# Side-chain changes in a minibinder against a rhodanese-like domain

The surface covered by the binder combines short helical stretches, part of a strand and several loops of a rhodanese-like domain-containing protein from unclassified Oscillospiraceae. The binder was a 68-residue minibinder with two helices. All structures and binding outcomes described here were computed, and none was measured experimentally.

Target sequence: MNFETIPAKSLDGYIGRPDCMIIDLRDWEEYCQGHIKGAVCVPFEQFQKSVPLRKNVRYVLYCERGSASLMAAKRLAGLGYQASTVIGGILSYRGRHLVLCGEGERNRH

Starting binder sequence: SNSSELKFLKKMKKMMSKMFDFLAILYLEAKANDGDDETLEMFEELYDSMQKMFKKVLELLKRLKREQ

Predicted starting complex, target first:
Amino acid sequence: MNFETIPAKSLDGYIGRPDCMIIDLRDWEEYCQGHIKGAVCVPFEQFQKSVPLRKNVRYVLYCERGSASLMAAKRLAGLGYQASTVIGGILSYRGRHLVLCGEGERNRH
Amino acid sequence: SNSSELKFLKKMKKMMSKMFDFLAILYLEAKANDGDDETLEMFEELYDSMQKMFKKVLELLKRLKREQ
């Protein structure tokens, strides 16, 4: 199964979808200083070890610049999961859905 | 002393990062399941609470480093 490469502007379309999970592969300090609304932080080293995943969910992966998320997306696709990776990472994101820790992450409505 | 407080907060930050790794895995599992809404809400509340605490630890670390 192939993975999908998406531009950062496409992230807005994934926010709040119940069939998707946006995963921030950076560390917790980076995540707290600014992340995509609704994203769950799972640092790359932890994500590659043993993360409980399900086949009915699309995993939209990003990191700082895109290289770690590309590696993670390739691995997931090889295991039969649905994966998208963000080219250029969060540094290429120019939208309005960057949030800090504790700001509106649960309130997607 | 500030040195002792800095050492404690750095250790606390490291411990919280490990707890976040575990909690994020549980949250991924709960979010991807066929939805016990009560369980998902509990994990969301824990996740938010941990984020708020972590933010405070980072702020205290920055403050203490400046006061050194």
């Amino acid at each position: 199964m192939n993975f999908e490469t998406i531009p950062a502007k496409s992230l807005d379309g994934y926010i709040g979808r119940p069939d998707c999970m946006i995963i921030d592969l950076r560390d917790w300090e980076e995540y707290c200083q600014g992340h995509i609304k609704g994203a769950v932080c799972v640092p790359f080293e932890q994500f590659q070890k043993s993360v409980p995943l399900r086949k009915n969910v699309r995993y939209v992966l990003y990191c700082e610049r895109g290289s770690a998320s590309l590696m993670a997306a390739k691995r997931l696709a090889g295991l039969g999961y649905q994966a998208s990776t963000v080219i250029g990472g969060i540094l290429s994101y120019r939208g309005r859905h960057l949030v800090l820790c504790g700001e509106g992450e649960r309130n997607r409505h | 002393s500030n040195s002792s407080e800095l050492k404690f907060l750095k250790k606390m930050k490291k411990m919280m990062s490990k707890m976040f790794d575990f909690l994020a895995i549980l949250y991924l599992e709960a979010k991807a399941n066929d939805g016990d809404d009560e369980t998902l809400e509990m994990f969301e509340e824990l996740y938010d609470s941990m984020q708020k605490m972590f933010k405070k630890v980072l702020e205290l670390l920055k403050r203490l480093k400046r006061e050194q």

On the target, W28, E29, Y31, C32 and Q46 lie in helices and M21 in a strand, while loops supply V40–P43, S50–P52, R54, L100–G104 and R108. The starting design had no reliable pose against the target. Every change was made to the binder, on the best design so far.

## Trial 1. F20→D + I25→L

F20→D + I25→L was predicted to underperform the starting design. These changes in the first helix replaced an aromatic ring with a carboxylate and moved the branch point of an aliphatic side chain. Neither design had a reliable pose, so contacts could not explain the result.

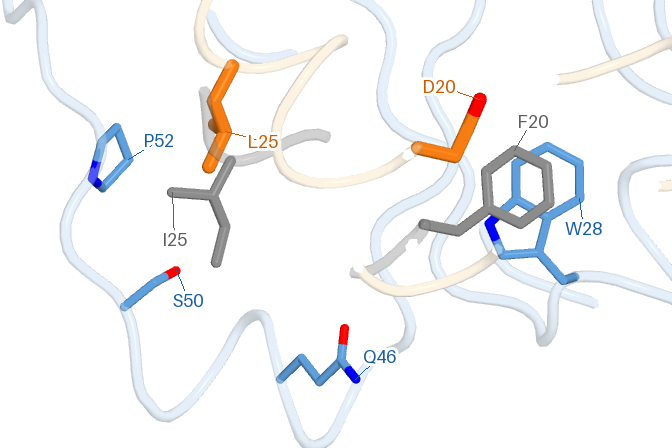
F20→D + I25→L near target W28, Q46, S50 and P52, with old side chains in gray, new ones in orange and target residues in blue. Here and below, any dashes link polar atoms that lie close in one sampled model; some don't hold up in repeat predictions, and the text doesn't count them.

## Trial 2. I25→V + F54→W

I25→V + F54→W was expected to weaken binding. It shortened a side chain in the first helix and enlarged a ring in the second. The binder's placement remained uncertain, and the starting design was kept.

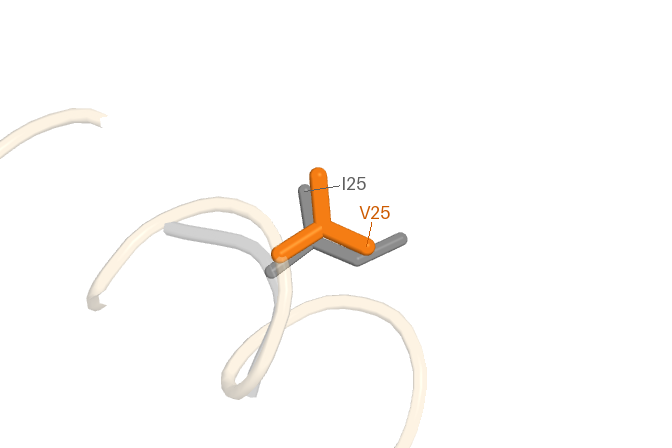
I25→V, with the old binder superposed on the new pose and no target residue close enough to draw.

## Trial 3. A24→I

In the calculations, A24→I was predicted to weaken binding. Isoleucine added branched, nonpolar bulk to the first helix, but no dependable pose emerged to show why this was unfavorable.

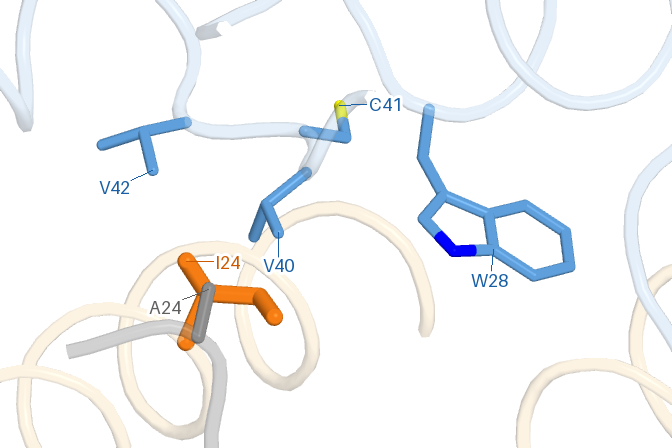
A24→I with target W28, V40, C41 and V42.

## Trial 4. Q51→S + K55→L

When Q51→S + K55→L was applied, the modelled interaction with the target weakened. The second helix lost a long amide side chain and a positive charge. With the pose still unresolved, neither loss could be tied to a contact.

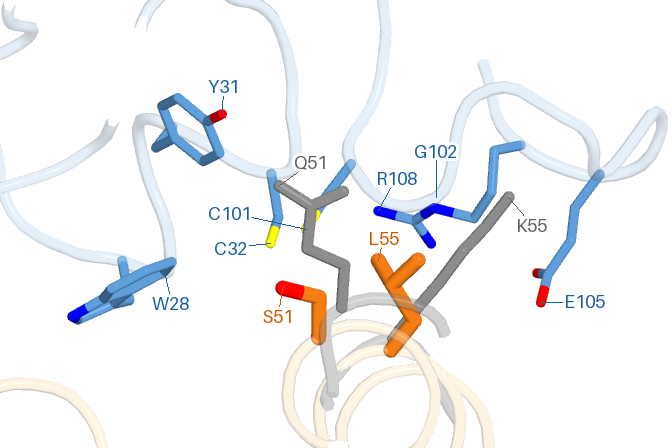
Q51→S + K55→L with target W28, Y31, C32, C101 and G102.

## Trial 5. A24→L + F54→Y

A24→L + F54→Y amounted to a predicted setback. It enlarged residue 24 in the first helix and added a hydroxyl to the ring at 54 in the second. The model again could not place the binder with confidence, and the starting design stayed.

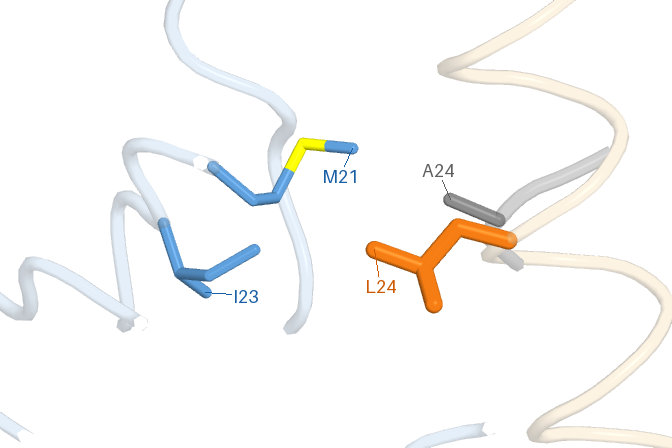
A24→L near target M21 and I23, with the old binder superposed on the new pose.

## Trial 6. A24→V

A24→V was predicted to outperform the starting design and became the best design so far. The binder now had a well-defined pose, with V24 in its first helix resting against target W28 and V42.

Valine's compact, branched side chain suits such a nonpolar patch. Because isoleucine alone had fared worse, as had leucine in combination, the site probably had room for only a little more than alanine.

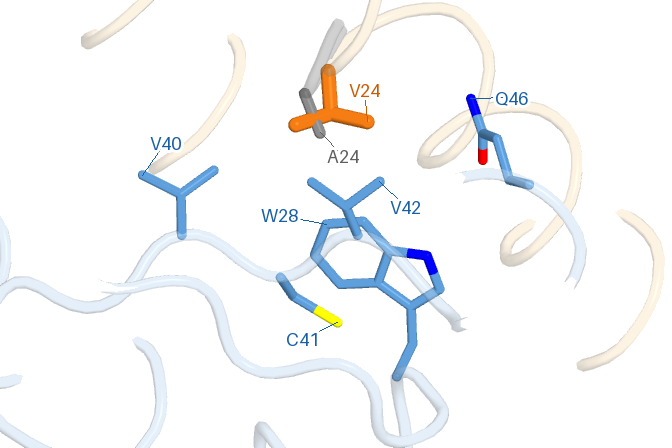
A24→V with target W28, V40, C41, V42 and Q46.

## Trial 7. F20→M + Q51→E

F20→M + Q51→E was expected to weaken binding greatly. Binder F20 had lain against target W28, and binder Q51 against target C101, but the variant had no reliable pose. Losing the ring or placing a charge beside an uncharged loop residue could each have been responsible.

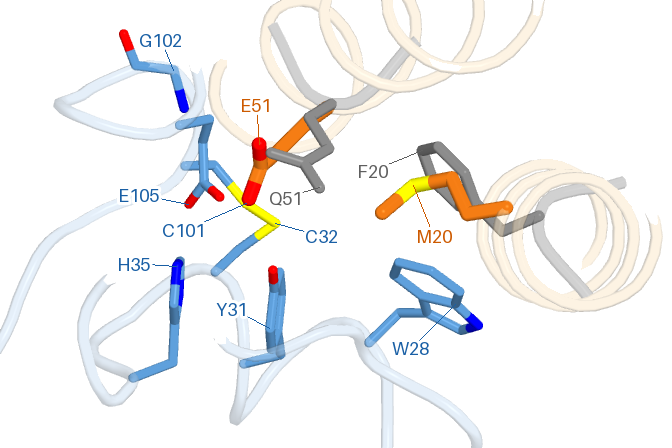
F20→M + Q51→E superposed on the earlier design's pose, with target W28, Y31, C32, C101 and G102.

## Trial 8. E29→Q + Q51→E

The calculations predicted much weaker binding for E29→Q + Q51→E. Binder E29, in the first helix, had touched target P52, and binder Q51 had touched target C101. The defined pose was lost again. Both variants containing Q51→E had thus fared badly, suggesting that a carboxylate was poorly tolerated there, although the change was never tested alone.

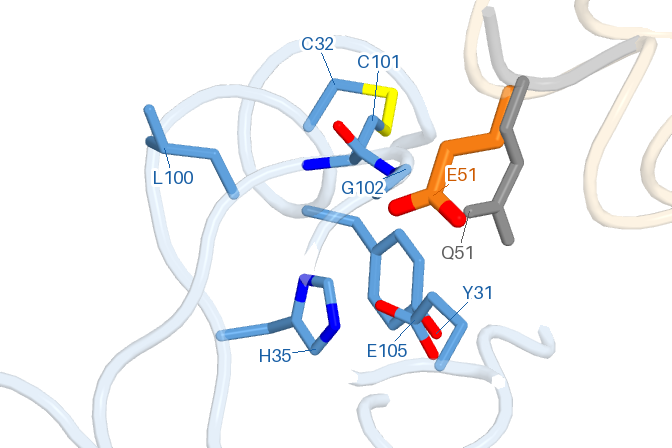
Q51→E superposed on the earlier design's pose, with target Y31, C32, L100, C101 and G102.

## Trial 9. F20→M + D34→S

With F20→M + D34→S applied, the modelled interaction weakened sharply and the pose became uncertain. Binder D34, in the loop between the helices, had formed a salt bridge with target R54, which neutral serine cannot reproduce. That loss was a plausible cause, but it could not be separated from the change to binder F20 beside target W28.

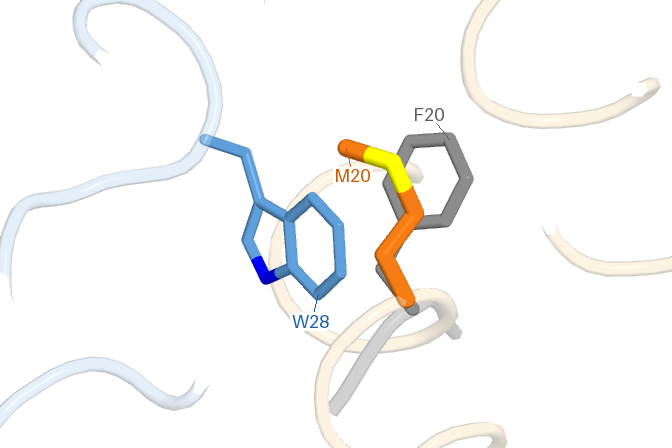
F20→M superposed on the earlier design's pose, with target W28.

## Trial 10. K13→V + D48→E

K13→V + D48→E proved a large predicted setback. Binder K13, in the first helix, had formed a salt bridge with target E29, and binder D48, in the second, had rested against target R106. The variant had no dependable pose. Valine removed the charge whereas glutamate retained it, making the lost salt bridge the likelier, though unproven, cause.

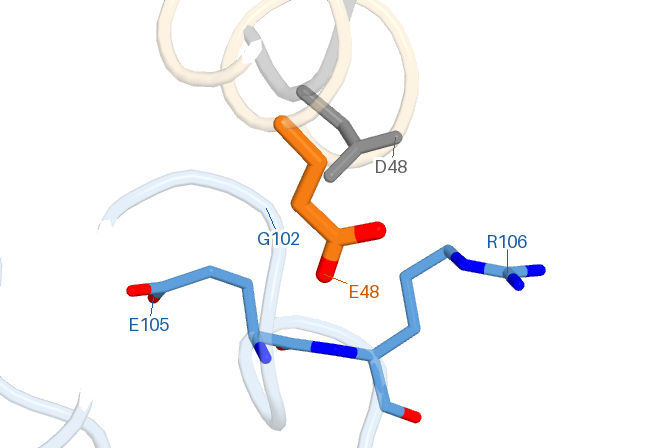
D48→E superposed on the earlier design's pose, with target G102, E105 and R106.

## Trial 11. K52→A

K52→A was predicted to underperform the best design so far. The lysine, in the binder's second helix, had lain against target G102, and the alanine variant could not be placed reliably. A long side chain can cover the exposed backbone at a glycine, and this design may have depended on that contact.

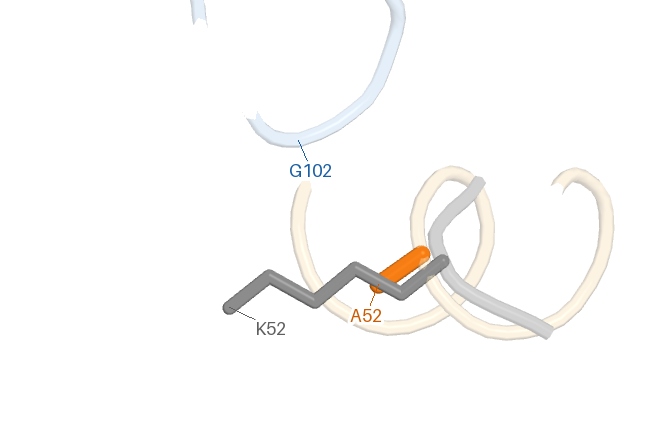
K52→A with target G102.

## Trial 12. F20→M + Y47→L

F20→M + Y47→L was expected to strengthen binding greatly and was carried forward. Binder M20 lay against target W28, as the phenylalanine had. Binder Y47, in the second helix, had contacted W28 and hydrogen-bonded to target Y31 and the backbone of target C41, whereas L47 only grazed W28. Binder Q51 gained contact with W28, and binder V24 lost contact with target V42.

The predicted gain therefore came despite lost hydrogen bonds. Replacing two rings with smaller nonpolar side chains may have let the helices settle more comfortably around the tryptophan. Neither change was isolated, but methionine at 20 was evidently compatible with a good pose.

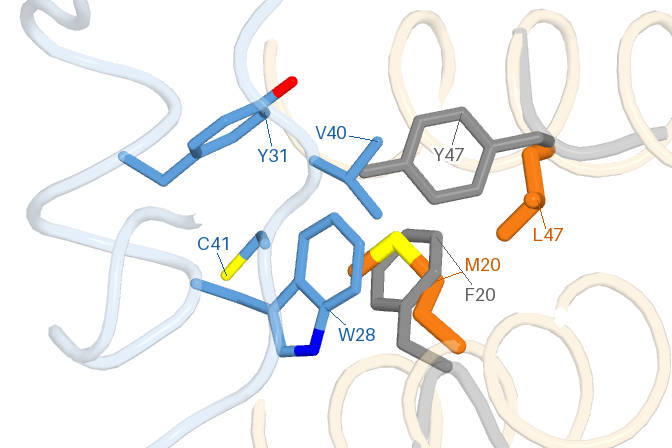
F20→M + Y47→L with target W28, Y31, V40 and C41.

## Trial 13. D48→L

In the calculations, D48→L left predicted binding about the same and was not kept. Binder D48 had only brushed target G102, whereas leucine rested against it, and binder Q51 gained a hydrogen bond to the G102 backbone. The added contacts brought no clear benefit, perhaps offset by the loss of a polar side chain.

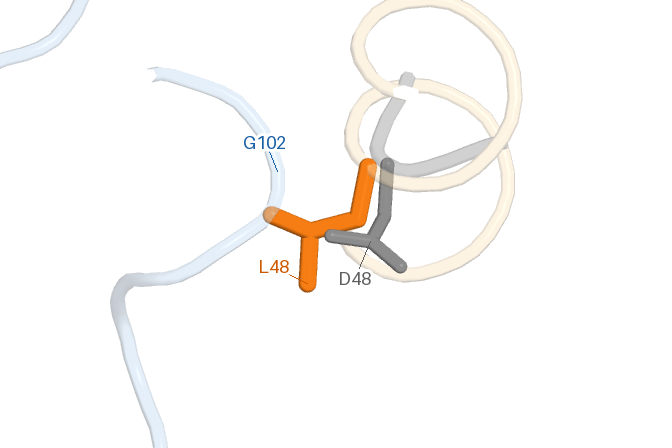
D48→L with target G102.

## Trial 14. D21→T + K31→I

When D21→T + K31→I was applied, the modelled interaction strengthened, and both changes in the first helix were carried forward. Binder T21 retained the aspartate's hydrogen bond to target W28 and its packing against target Q46, but lost a backbone hydrogen bond to Q46. Binder K31 had touched target M21, whereas I31 formed a backbone hydrogen bond to target R54. At target G102, binder D48 gained packing and binder Q51 a hydrogen bond to the backbone.

Threonine can hydrogen-bond beside the tryptophan without burying a charge, and removing the lysine may have eased repulsion near R54. Either could have produced the gain.

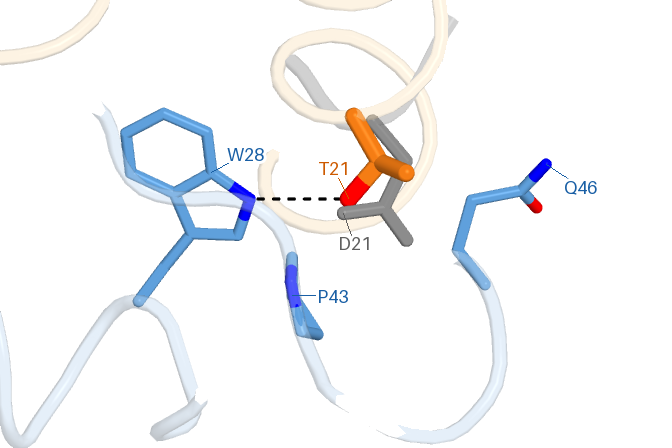
D21→T with target W28, P43 and Q46.

## Trial 15. I25→L + E29→Q

I25→L + E29→Q was neutral overall in the prediction and was not kept. Binder L25 retained the isoleucine's contacts with target Q46 and V51 but no longer reached target P52. Binder Q29 lay against P52 as the glutamate had, suggesting that this contact needed no charge. This added to the suspicion that Q51→E had caused the loss in trial 8, although the background differed.

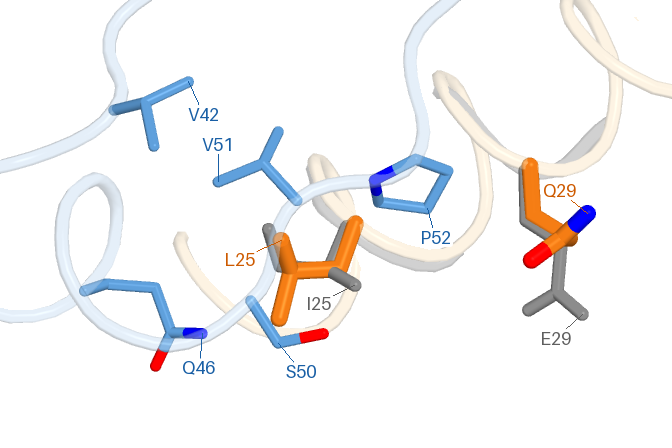
I25→L + E29→Q with target V42, Q46, S50, V51 and P52.

## Trial 16. F22→S + K52→A

F22→S + K52→A was predicted to roughly match the best design so far, which was retained. Binder residue 22, in the first helix, made no consistent target contact in either form. Alanine at 52 gave up the contact with target G102. Packing also lapsed between binder L28 and target P52, binder D48 and target G102, and binder K55 and target C101.

These losses did not explain the neutral result. K52→A alone had been unfavorable in trial 11, so the improved interface may have depended less on the lysine, or F22→S may have compensated.

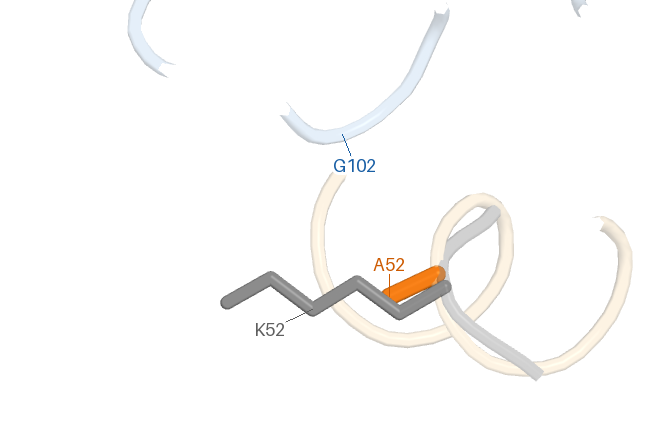
K52→A with target G102.

## Trial 17. L28→A

L28→A was expected to weaken binding and was not kept. Binder L28, in the first helix, had spanned target M21 and P52, whereas alanine reached only P52. Binder V24 gained contact with target V40, but binder I25 lost P52. Target R54 lost both the backbone hydrogen bond from binder I31 and the salt bridge with binder D34. The leucine probably filled a nonpolar space and helped position the end of the helix and the following loop.

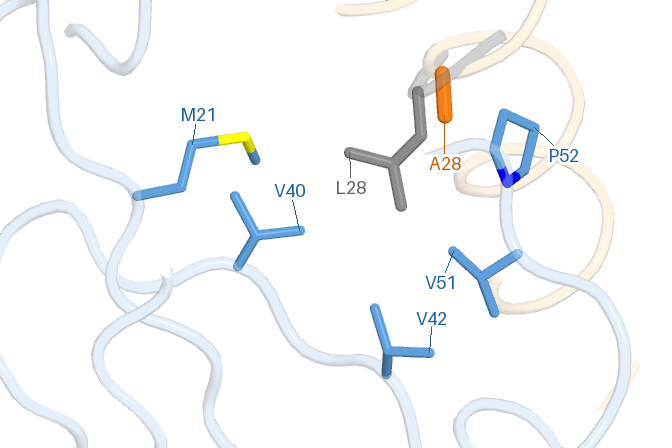
L28→A with target M21, V40, V42, V51 and P52.

## Trial 18. D48→L + L58→I

The calculations predicted little difference in binding for D48→L + L58→I, and it was not adopted. Binder L48 kept the contact with target G102 and traded the aspartate's hydrogen bond to the target G104 backbone for packing against that residue. Binder I58, in the second helix, touched target E29 as the leucine had. Together with trial 13, this suggested that aspartate and leucine served about equally at 48.

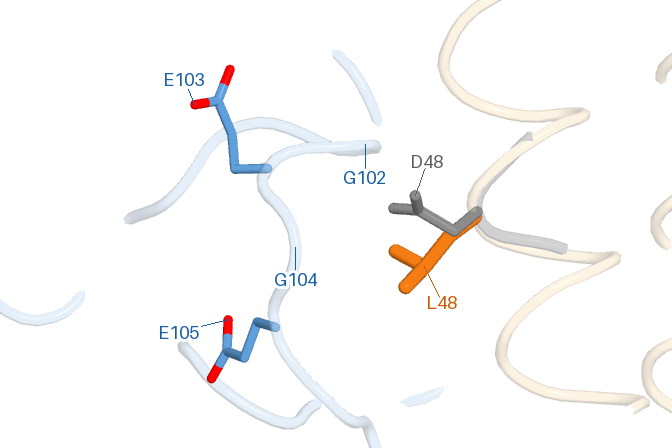
D48→L with target G102, E103, G104 and E105.

## The final design and what the target favors

The best design overall came from trial 14 and carried F20→M + D21→T + A24→V + K31→I + Y47→L. It had a confidently modelled interface and was predicted to bind far better than the starting design.

Final binder sequence: SNSSELKFLKKMKKMMSKMMTFLVILYLEAIANDGDDETLEMFEELLDSMQKMFKKVLELLKRLKREQ

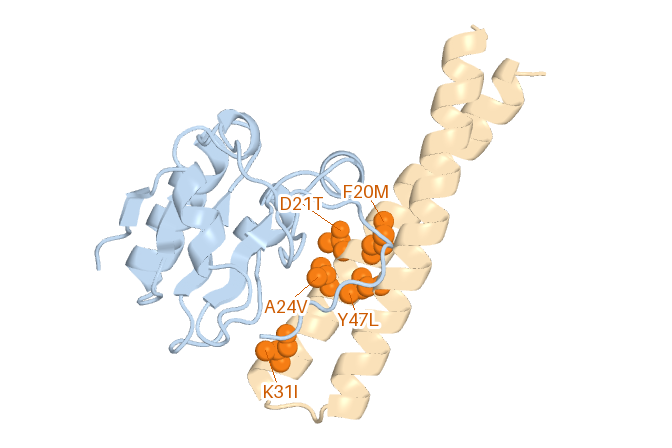
The final complex, with the target in pale blue, the binder in pale orange and side chains differing from the start as orange spheres.

The predictions favored a close, mostly nonpolar fit around target W28, supplied by binder M20, V24, Q51 and F54, with a hydrogen bond from T21. Position 24 preferred valine to alanine or isoleucine. Methionine at 20 with leucine at 47 was favored over the aromatic pair, as was threonine at 21 with isoleucine at 31 over the charged pair. Binder I25 and L28 covered the patch around target P52, where L28 needed more bulk than alanine.

Along target C101–G104, the favored design used polar side chains, with binder D48, Q51 and K55 hydrogen-bonding to the backbone. Salt bridges joined binder K13 to target E29, binder D34 to target R54, and binder D37 and E44 to target R108, the last pair untested by any change.

The predictions argued against overfilling binder position 24 or trimming 28. Less certainly, because the changes came in pairs, they argued against a negative charge at 51 and against removing the charges at 13 and 34. Conservative changes at 25, 29 and 58, and leucine at 48, were tolerated in the later designs but brought no predicted gain.